Designing a nanobody against a RimI-like acetylase

The target is an alphaproteobacterial enzyme resembling RimI, the acetylase of ribosomal protein S18. The site spans helices, strands and loops, and it mixes charged side chains with hydrophobic patches and exposed backbone.

Target sequence: MPLAVRLLLEGEIETFRRIRLEALHREPASFASSAADWEAAPPDDWRRRLAIGPVAVAFRDEEPVGLMGLIPEGGRRMAHRGTLVMVYVRREERGAGLASRLLATVAAAGEALGIRQIELHASVENPTALGFYRREGFVEVGRMPAAFIHDGREIGEVVMVRQAP

Starting nanobody (VHH): QVQLQESGGGLVQAGGSLRLSCAASGSILSNTNYGWYRQAPGKQRELVAHSPVRRPSEYADSVKGRFTISRDNAKNTVYLQMNSLKPEDTAVYYCNAQIGGYGNDFIDYWGQGTQVTVSS

Predicted complex (target, then binder):
Amino acid sequence: MPLAVRLLLEGEIETFRRIRLEALHREPASFASSAADWEAAPPDDWRRRLAIGPVAVAFRDEEPVGLMGLIPEGGRRMAHRGTLVMVYVRREERGAGLASRLLATVAAAGEALGIRQIELHASVENPTALGFYRREGFVEVGRMPAAFIHDGREIGEVVMVRQAP
Amino acid sequence: QVQLQESGGGLVQAGGSLRLSCAASGSILSNTNYGWYRQAPGKQRELVAHSPVRRPSEYADSVKGRFTISRDNAKNTVYLQMNSLKPEDTAVYYCNAQIGGYGNDFIDYWGQGTQVTVSS
Repeated sequence: MPLAVRLLLEGEIETFRRIRLEALHREPASFASSAADWEAAPPDDWRRRLAIGPVAVAFRDEEPVGLMGLIPEGGRRMAHRGTLVMVYVRREERGAGLASRLLATVAAAGEALGIRQIELHASVENPTALGFYRREGFVEVGRMPAAFIHDGREIGEVVMVRQAP
Repeated sequence: QVQLQESGGGLVQAGGSLRLSCAASGSILSNTNYGWYRQAPGKQRELVAHSPVRRPSEYADSVKGRFTISRDNAKNTVYLQMNSLKPEDTAVYYCNAQIGGYGNDFIDYWGQGTQVTVSS
């Protein structure tokens, strides 16, 4: 049963929708958006979000099981920067190095766009993800105590950065 | 918080032109992905044009060659130039700003909309 990781093509909207909604349903505390928000979104919203920047997806036998996206900064003085978003690997698929392969794939796509510095915002309540990011060379640069609200509770975030060697 | 304010809508004869503006204020990031949507009565809202941060602008097939999205990042303003207008372009036009990087996700901001009416 082959595992593959690759960038999504511009027209692969349904693949994107499937794995994105899975992530929102299965790990709602990890994202600022809710599954309900995205289920209600018109089809054009999915196309537009896929167009913002590179999205890598992990597959098992053609079934999407994880994703990561990278959003480039727009200003010319910040063109070397990008932000990692939509980080998710299906729980049953963890431990097989898919998160590392997803990150390597979007980082390589980012490098082709001139991105040499990747930042992210991770929940303080997810020590497994924070551990993964540290192992991948991300360093904490700050904290937002109340980054968003989930179920009436403030969720804090750590801001982490990785610079290319 | 981001606020979006559209302007430039109105009544125009078929074949005419309008230029919509969307001024963004508040905590705007340079990675903002602006889009224009429209919604005609009884129809679902549809994407008309969008300007991804580092990719070519994209358009709905129904407006290709007639509409042009452009942006002025220094002014935090996005424009929609609408030429060769047709009665079927009649709709409320909405500006949207999509900003990523918060909460492992994207955040959408919407304007209030501006009416465009194309008379035959």

All structures and binding effects here are predictions rather than measurements, so they may be mistaken. Residues are numbered sequentially along each chain, without an antibody numbering scheme.

At the start, the binder's CDR1 and CDR2 loops lie near target Ala51, Ile52 and Glu73, its framework meets target Asp45 and Arg48, and CDR3 reaches target Ala32, Met86 and His121. Each mutant is compared with the reference, the best design so far.

1. Problem: What does F106Y do in CDR3? Solution: The replacement is computed to be neutral, and the reference stays. Binder Phe106 rests against target Arg49, Ile52, Ile71, Val85 and Met86. Tyrosine keeps most of these neighbours, trading Val85 for Trp38. Its added hydroxyl appears to offer little in this largely hydrophobic patch.

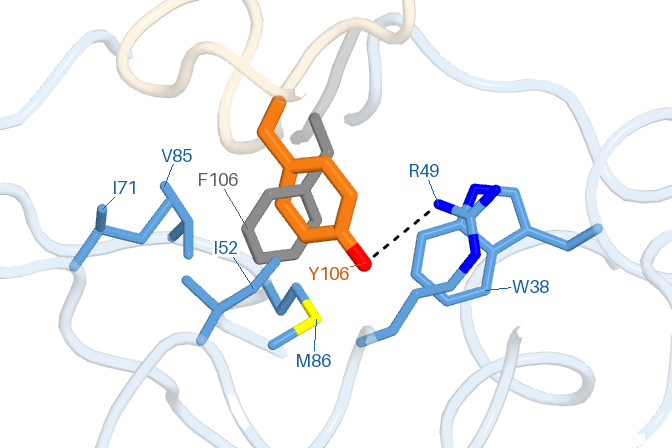
F106Y near target Trp38, Ile71 and Val85, with the old side chain gray, the new one orange and target residues blue. Dashes in these pictures mark polar contacts in a single prediction; the text follows the consensus of the predictions, so the two can differ.

2. Problem: How do R54M and R55T in CDR2 fare with Y102R in CDR3? Solution: The modelled interface deteriorates, so the mutant is dropped. Binder Arg54 hydrogen-bonds to the backbone of target Glu73, Ala79 and Leu113, and binder Arg55 to that of target Ala51, while binder Tyr102 hardly engages. Losing the arginines' bonds is a plausible cost, but the mutant cannot be placed reliably, and no single replacement can be blamed.

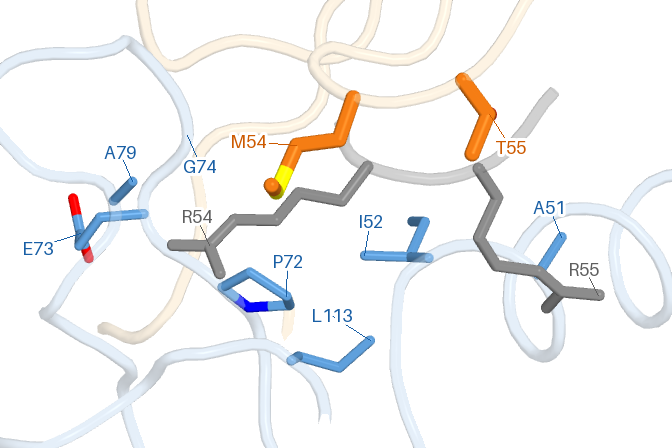
R54M and R55T beside target Ala51, Glu73, Ala79 and Leu113.

3. Problem: What happens when D105E lengthens a CDR3 side chain? Solution: The change is computed to be strongly unfavorable and is discarded. Binder Asp105 forms a salt bridge with target Arg20 and hydrogen bonds with target Ala32 and Ser33. Glutamate yields no dependable bound structure. Because the charge is unchanged, the likely difficulty is fitting a longer side chain among closely spaced partners.

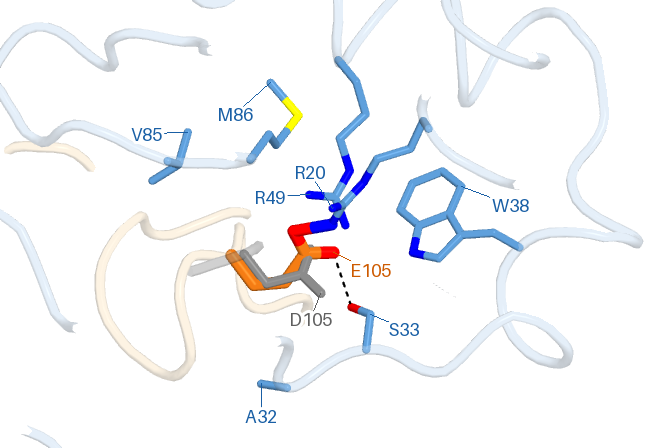
D105E with target Arg20, Ala32 and Ser33.

4. Problem: What follows from combining R55Q, N104V and F106V? Solution: The modelled interface deteriorates sharply, and the reference holds. In CDR3, Asn104 hydrogen-bonds to the backbone of target Ser30, Met86 and Val87, which a valine side chain cannot do. The mutant also shrinks binder Phe106 and removes a charge beside target Ala51. Any of these could matter, and its binding position is too uncertain to show new contacts.

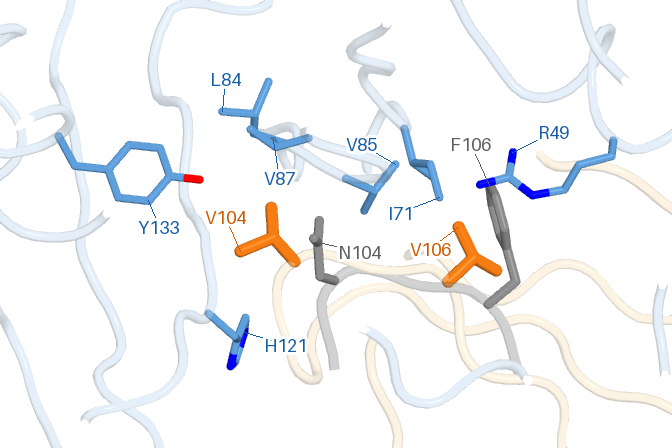
N104V and F106V among target Ile71, Val85, Val87 and His121.

5. Problem: How does the binder respond to N33G, P52I, G101S and N104F? Solution: This set is computed to be highly unfavorable and is left behind. In the reference, binder Asn33, Pro52 and Gly101 contact target Arg48, Ala51 and His121, respectively. Phenylalanine would put a bulky ring where binder Asn104 has a hydrogen-bonding amide. That is only one possible cause, since the replacements arrive together and give no trustworthy complex.

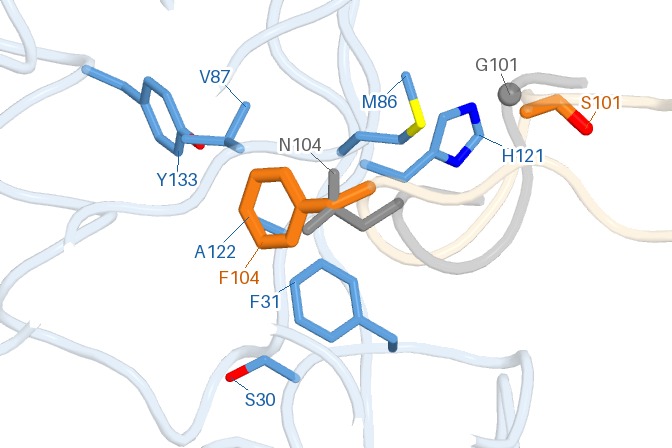
N104F and G101S near target Phe31, Met86, Val87 and His121.

6. Problem: What is the effect of Q98L in CDR3? Solution: The modelled interface improves greatly, making this mutant the reference. Binder Gln98 lies against target Arg49 and Ile52. Leucine keeps both and adds target Arg48, although binder Phe106 loses touch with target Val85. Arginine has a hydrocarbon stem beneath its charged tip, so these stems and the isoleucine probably form a surface better suited to leucine than to a polar amide.

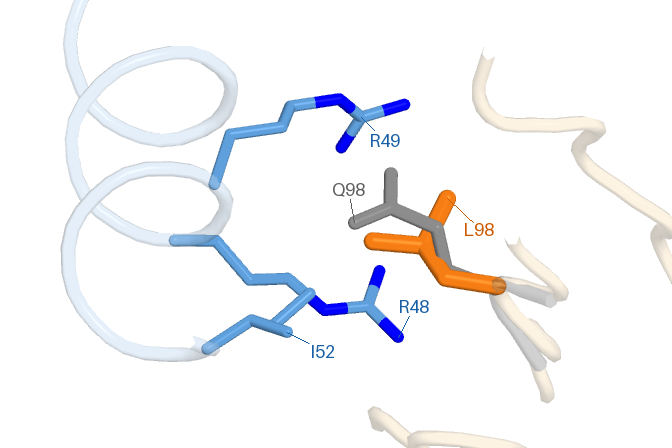
Q98L beside target Arg48, Arg49 and Ile52.

7. Problem: What do L29R, P52I and R55K do together? Solution: The combination is computed to be favorable and becomes the reference. In CDR1, Leu29 has no stable partner, whereas Arg29 forms salt bridges with target Glu73 and Glu119. Binder Ile52 sits against target Ala51, which the proline only brushes in the previous reference. Binder Lys55 keeps the bond to Ala51's backbone and pairs with target Glu10. Charge matching and closer packing may both contribute.

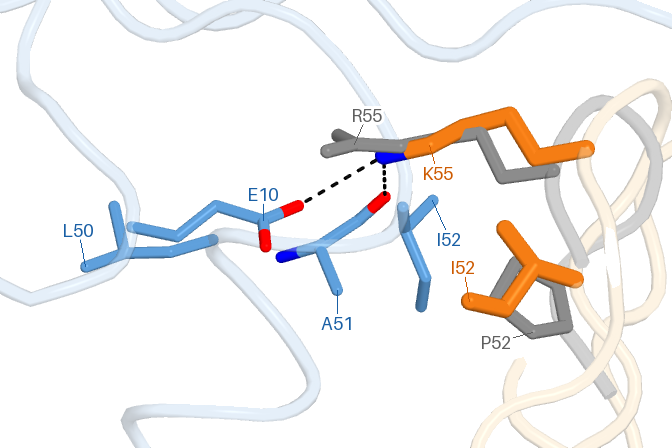
R55K and P52I with target Glu10, Ala51 and Ile52.

8. Problem: What comes of adding a CDR3 side chain through G103L? Solution: The modelled interface is about as good as before, so the reference stays. Leucine preserves glycine's backbone bond with target Ala32 and nestles among target Ser30, Phe31, Ala122, Ser123 and Phe148. However, the bond to target Glu157 disappears, as does binder Tyr102's contact with target His121. Gains and losses may cancel.

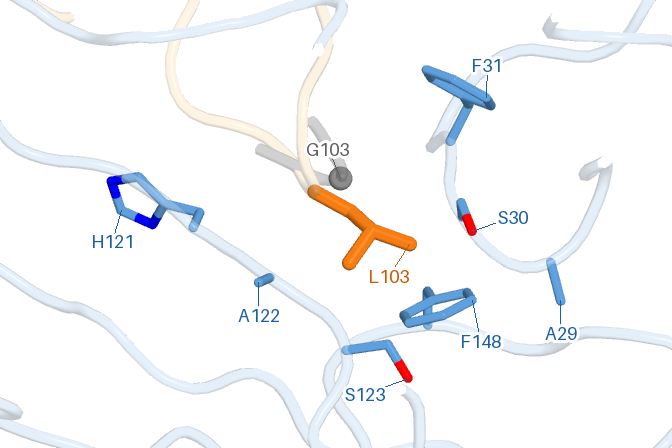
G103L among target Phe31, Ala122, Ser123 and Phe148.

9. Problem: How does D105T affect the design? Solution: It is computed to make little difference and is not adopted. Threonine exchanges the salt bridge with target Arg20 for a hydrogen bond, and still bonds to target Ser33, though the bonds to the target backbone go. Set beside the glutamate result, this suggests that compact size and polarity matter more here than negative charge.

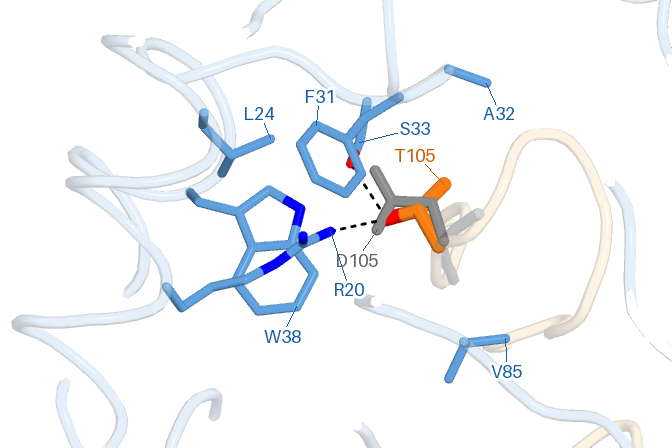
D105T near target Arg20, Ala32 and Ser33.

10. Problem: What results from V53I, G103L, F106I and D108S? Solution: The modelled interface improves, and all four enter the reference. Binder Ile53 settles against target Gly74, and binder Leu103 again fills the space beside target Phe148. Binder Ile106 trades target Arg49 and Ile52 for Trp38 and Val85, while binder Ser108 gives up aspartate's salt bridge to Arg49. Better hydrophobic fit may explain the gain. G103L alone is neutral, so the benefit seems to need at least one of its companions.

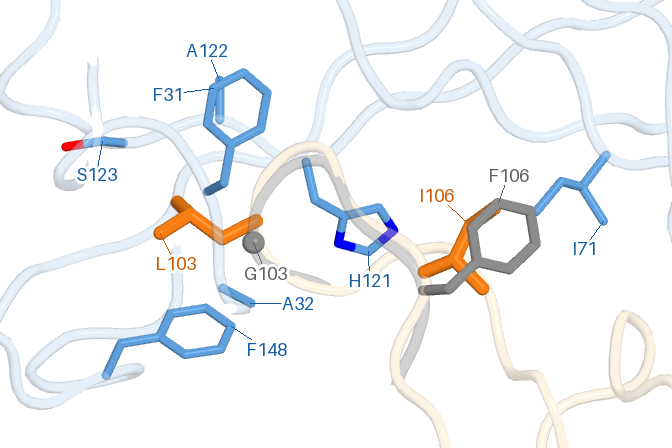
G103L and F106I with target Phe31, Ile71, Ala122 and Phe148.

11. Problem: Where do Y34W, L98Q and I106V take the design? Solution: The mutant is computed to be unfavorable and is set aside. Either ring at binder position 34 only grazes target Arg48. Binder Gln98 gains a hydrogen bond to target Asp45 but loses contact with Arg49, and binder Val106 reaches Arg49 while leaving target Trp38 and Met86. Reduced hydrophobic packing is a reasonable explanation, though this mutant cannot apportion the loss.

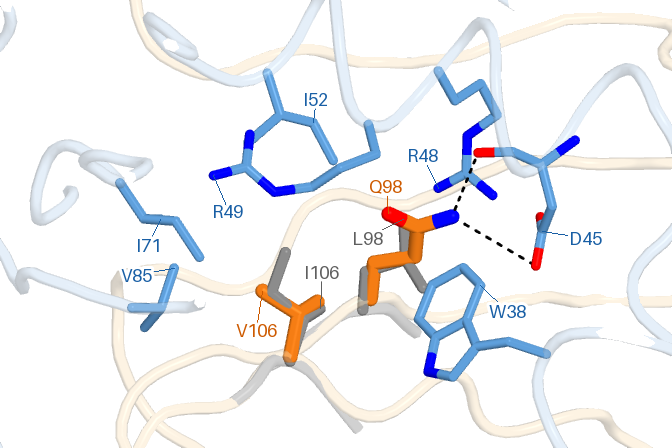
I106V and L98Q near target Trp38, Asp45, Arg49 and Ile71.

12. Problem: How do R29N, Y102H, D105W and S108R play out? Solution: The modelled interface deteriorates severely, and none is kept. Binder Asn29 loses the salt bridge to target Glu119, and binder Trp105 touches target Ala32 without aspartate's polar network. New links form, from binder His102 to target Glu157 and from binder Arg108 to target Asp45, but apparently cannot compensate. The result fits a size limit at position 105 without isolating it.

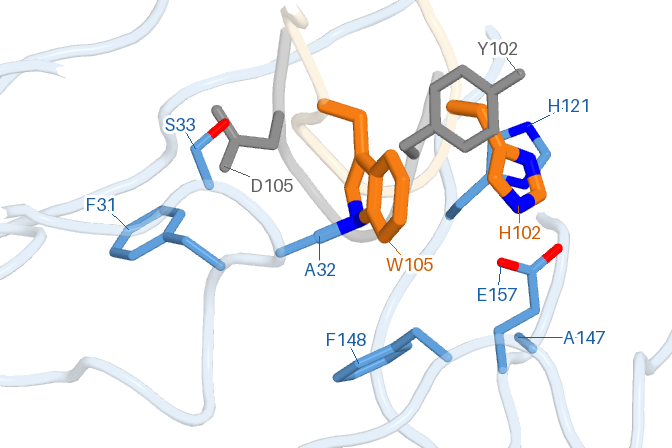
D105W and Y102H beside target Ala32, Ser33, His121 and Glu157.

13. Problem: What changes with N31W, L103V and N104I? Solution: The trio is computed to be very unfavorable, leaving the reference in place. In CDR1, Trp31 loses asparagine's contacts with target Ile71 and Glu73. Binder Val103 loses the backbone bond with target Ala32. Binder Ile104 retains backbone pairing with target Met86 and His121, but lacks the side-chain bonds to Met86 and Val87. Lost hydrogen bonds in both loops probably contribute.

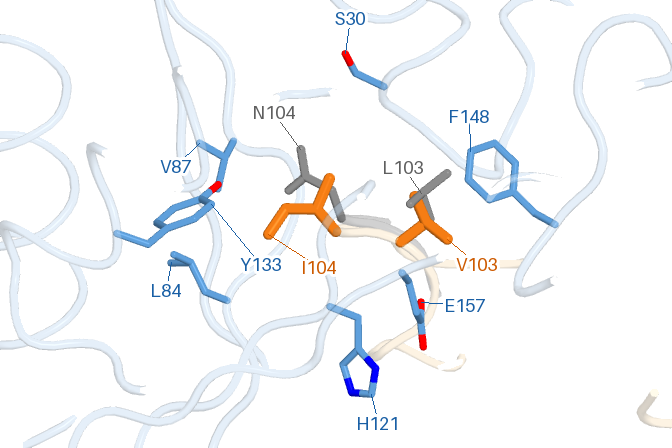
N104I and L103V among target Val87, His121, Phe148 and Glu157.

14. Problem: What about Y34H, L103V and I107M? Solution: The computed effect is neutral, and the reference is retained. Binder His34 stays at the fringe of target Arg48, and binder Met107 covers target Ala32 and Ser33 as isoleucine does. Here binder Val103 keeps the Ala32 backbone bond and contacts target Ala122, Ser123 and Phe148. Valine therefore seems unlikely to explain the previous mutant's decline by itself.

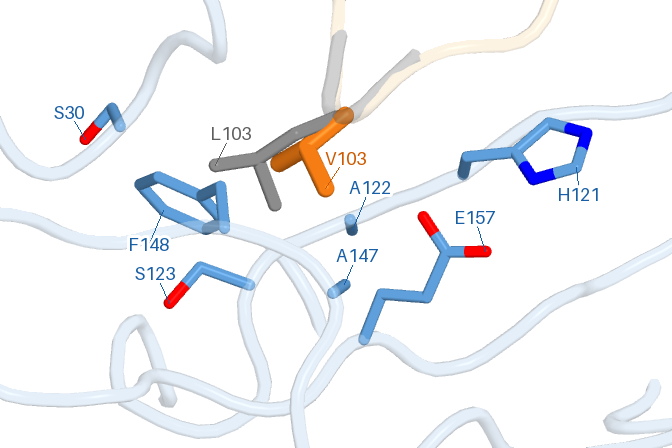
L103V with target Ala122, Ser123, Phe148 and Glu157.

15. Problem: What does L98Q do on its own? Solution: The modelled interface deteriorates, so leucine stays. Glutamine still contacts target Arg48, Arg49 and Ile52, and adds a hydrogen bond to target Asp45. Elsewhere, binder Tyr37 loses its hold on Arg48, and binder Asn31 loses a bond to target Glu73. The new bond may not repay those losses and the cost of drawing an amide out of water.

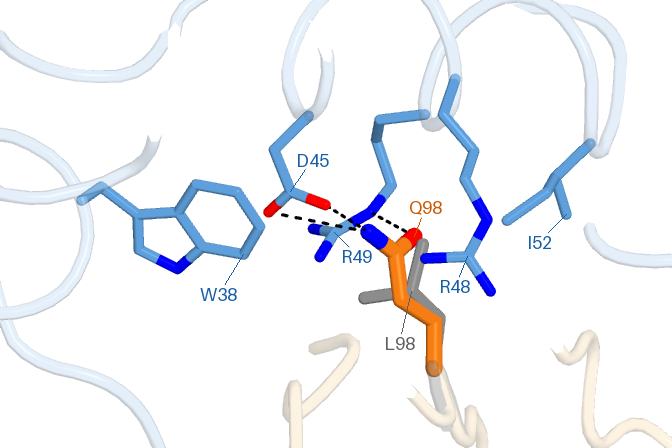
L98Q beside target Asp45, Arg48, Arg49 and Ile52.

The best design overall is mutant 10, whose modelled interface is greatly improved over the start and is predicted with confidence. It carries L29R, P52I, V53I, R55K, Q98L, G103L, F106I and D108S.

Final sequence: QVQLQESGGGLVQAGGSLRLSCAASGSIRSNTNYGWYRQAPGKQRELVAHSIIRKPSEYADSVKGRFTISRDNAKNTVYLQMNSLKPEDTAVYYCNALIGGYLNDIISYWGQGTQVTVSS

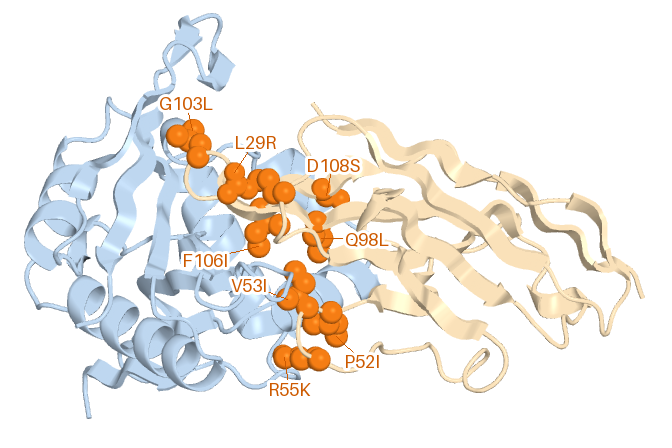
The final complex, with the target pale blue, the binder pale orange and side chains that differ from the start as orange spheres.

For this target, the predictions favor hydrophobic packing around compact polar anchors. The clearest preference is leucine over glutamine at binder position 98, against target Arg48, Arg49 and Ile52. Binder position 105 suits a short polar side chain, aspartate or threonine. The binder's Asn31, Arg54 and Asn104 supply hydrogen bonds that look worth preserving, although they are only ever replaced in combinations. Its framework Tyr37 and Leu47 hold the target helix around Arg48.

The predictions also favor, as groups, Arg29, Ile52 and Lys55 on the binder, followed by Ile53, Leu103, Ile106 and Ser108. Of the salt bridges the first group introduces, the one from Arg29 to target Glu119 persists. Binder position 103 tolerates glycine, leucine or valine, and position 106 accepts isoleucine or an aromatic ring. The changes to avoid are longer side chains at 105, glutamine at 98 and, more tentatively, hydrophobic replacements at 104. Extra contacts alone do not ensure better predicted binding, especially when they come at the expense of existing hydrogen bonds.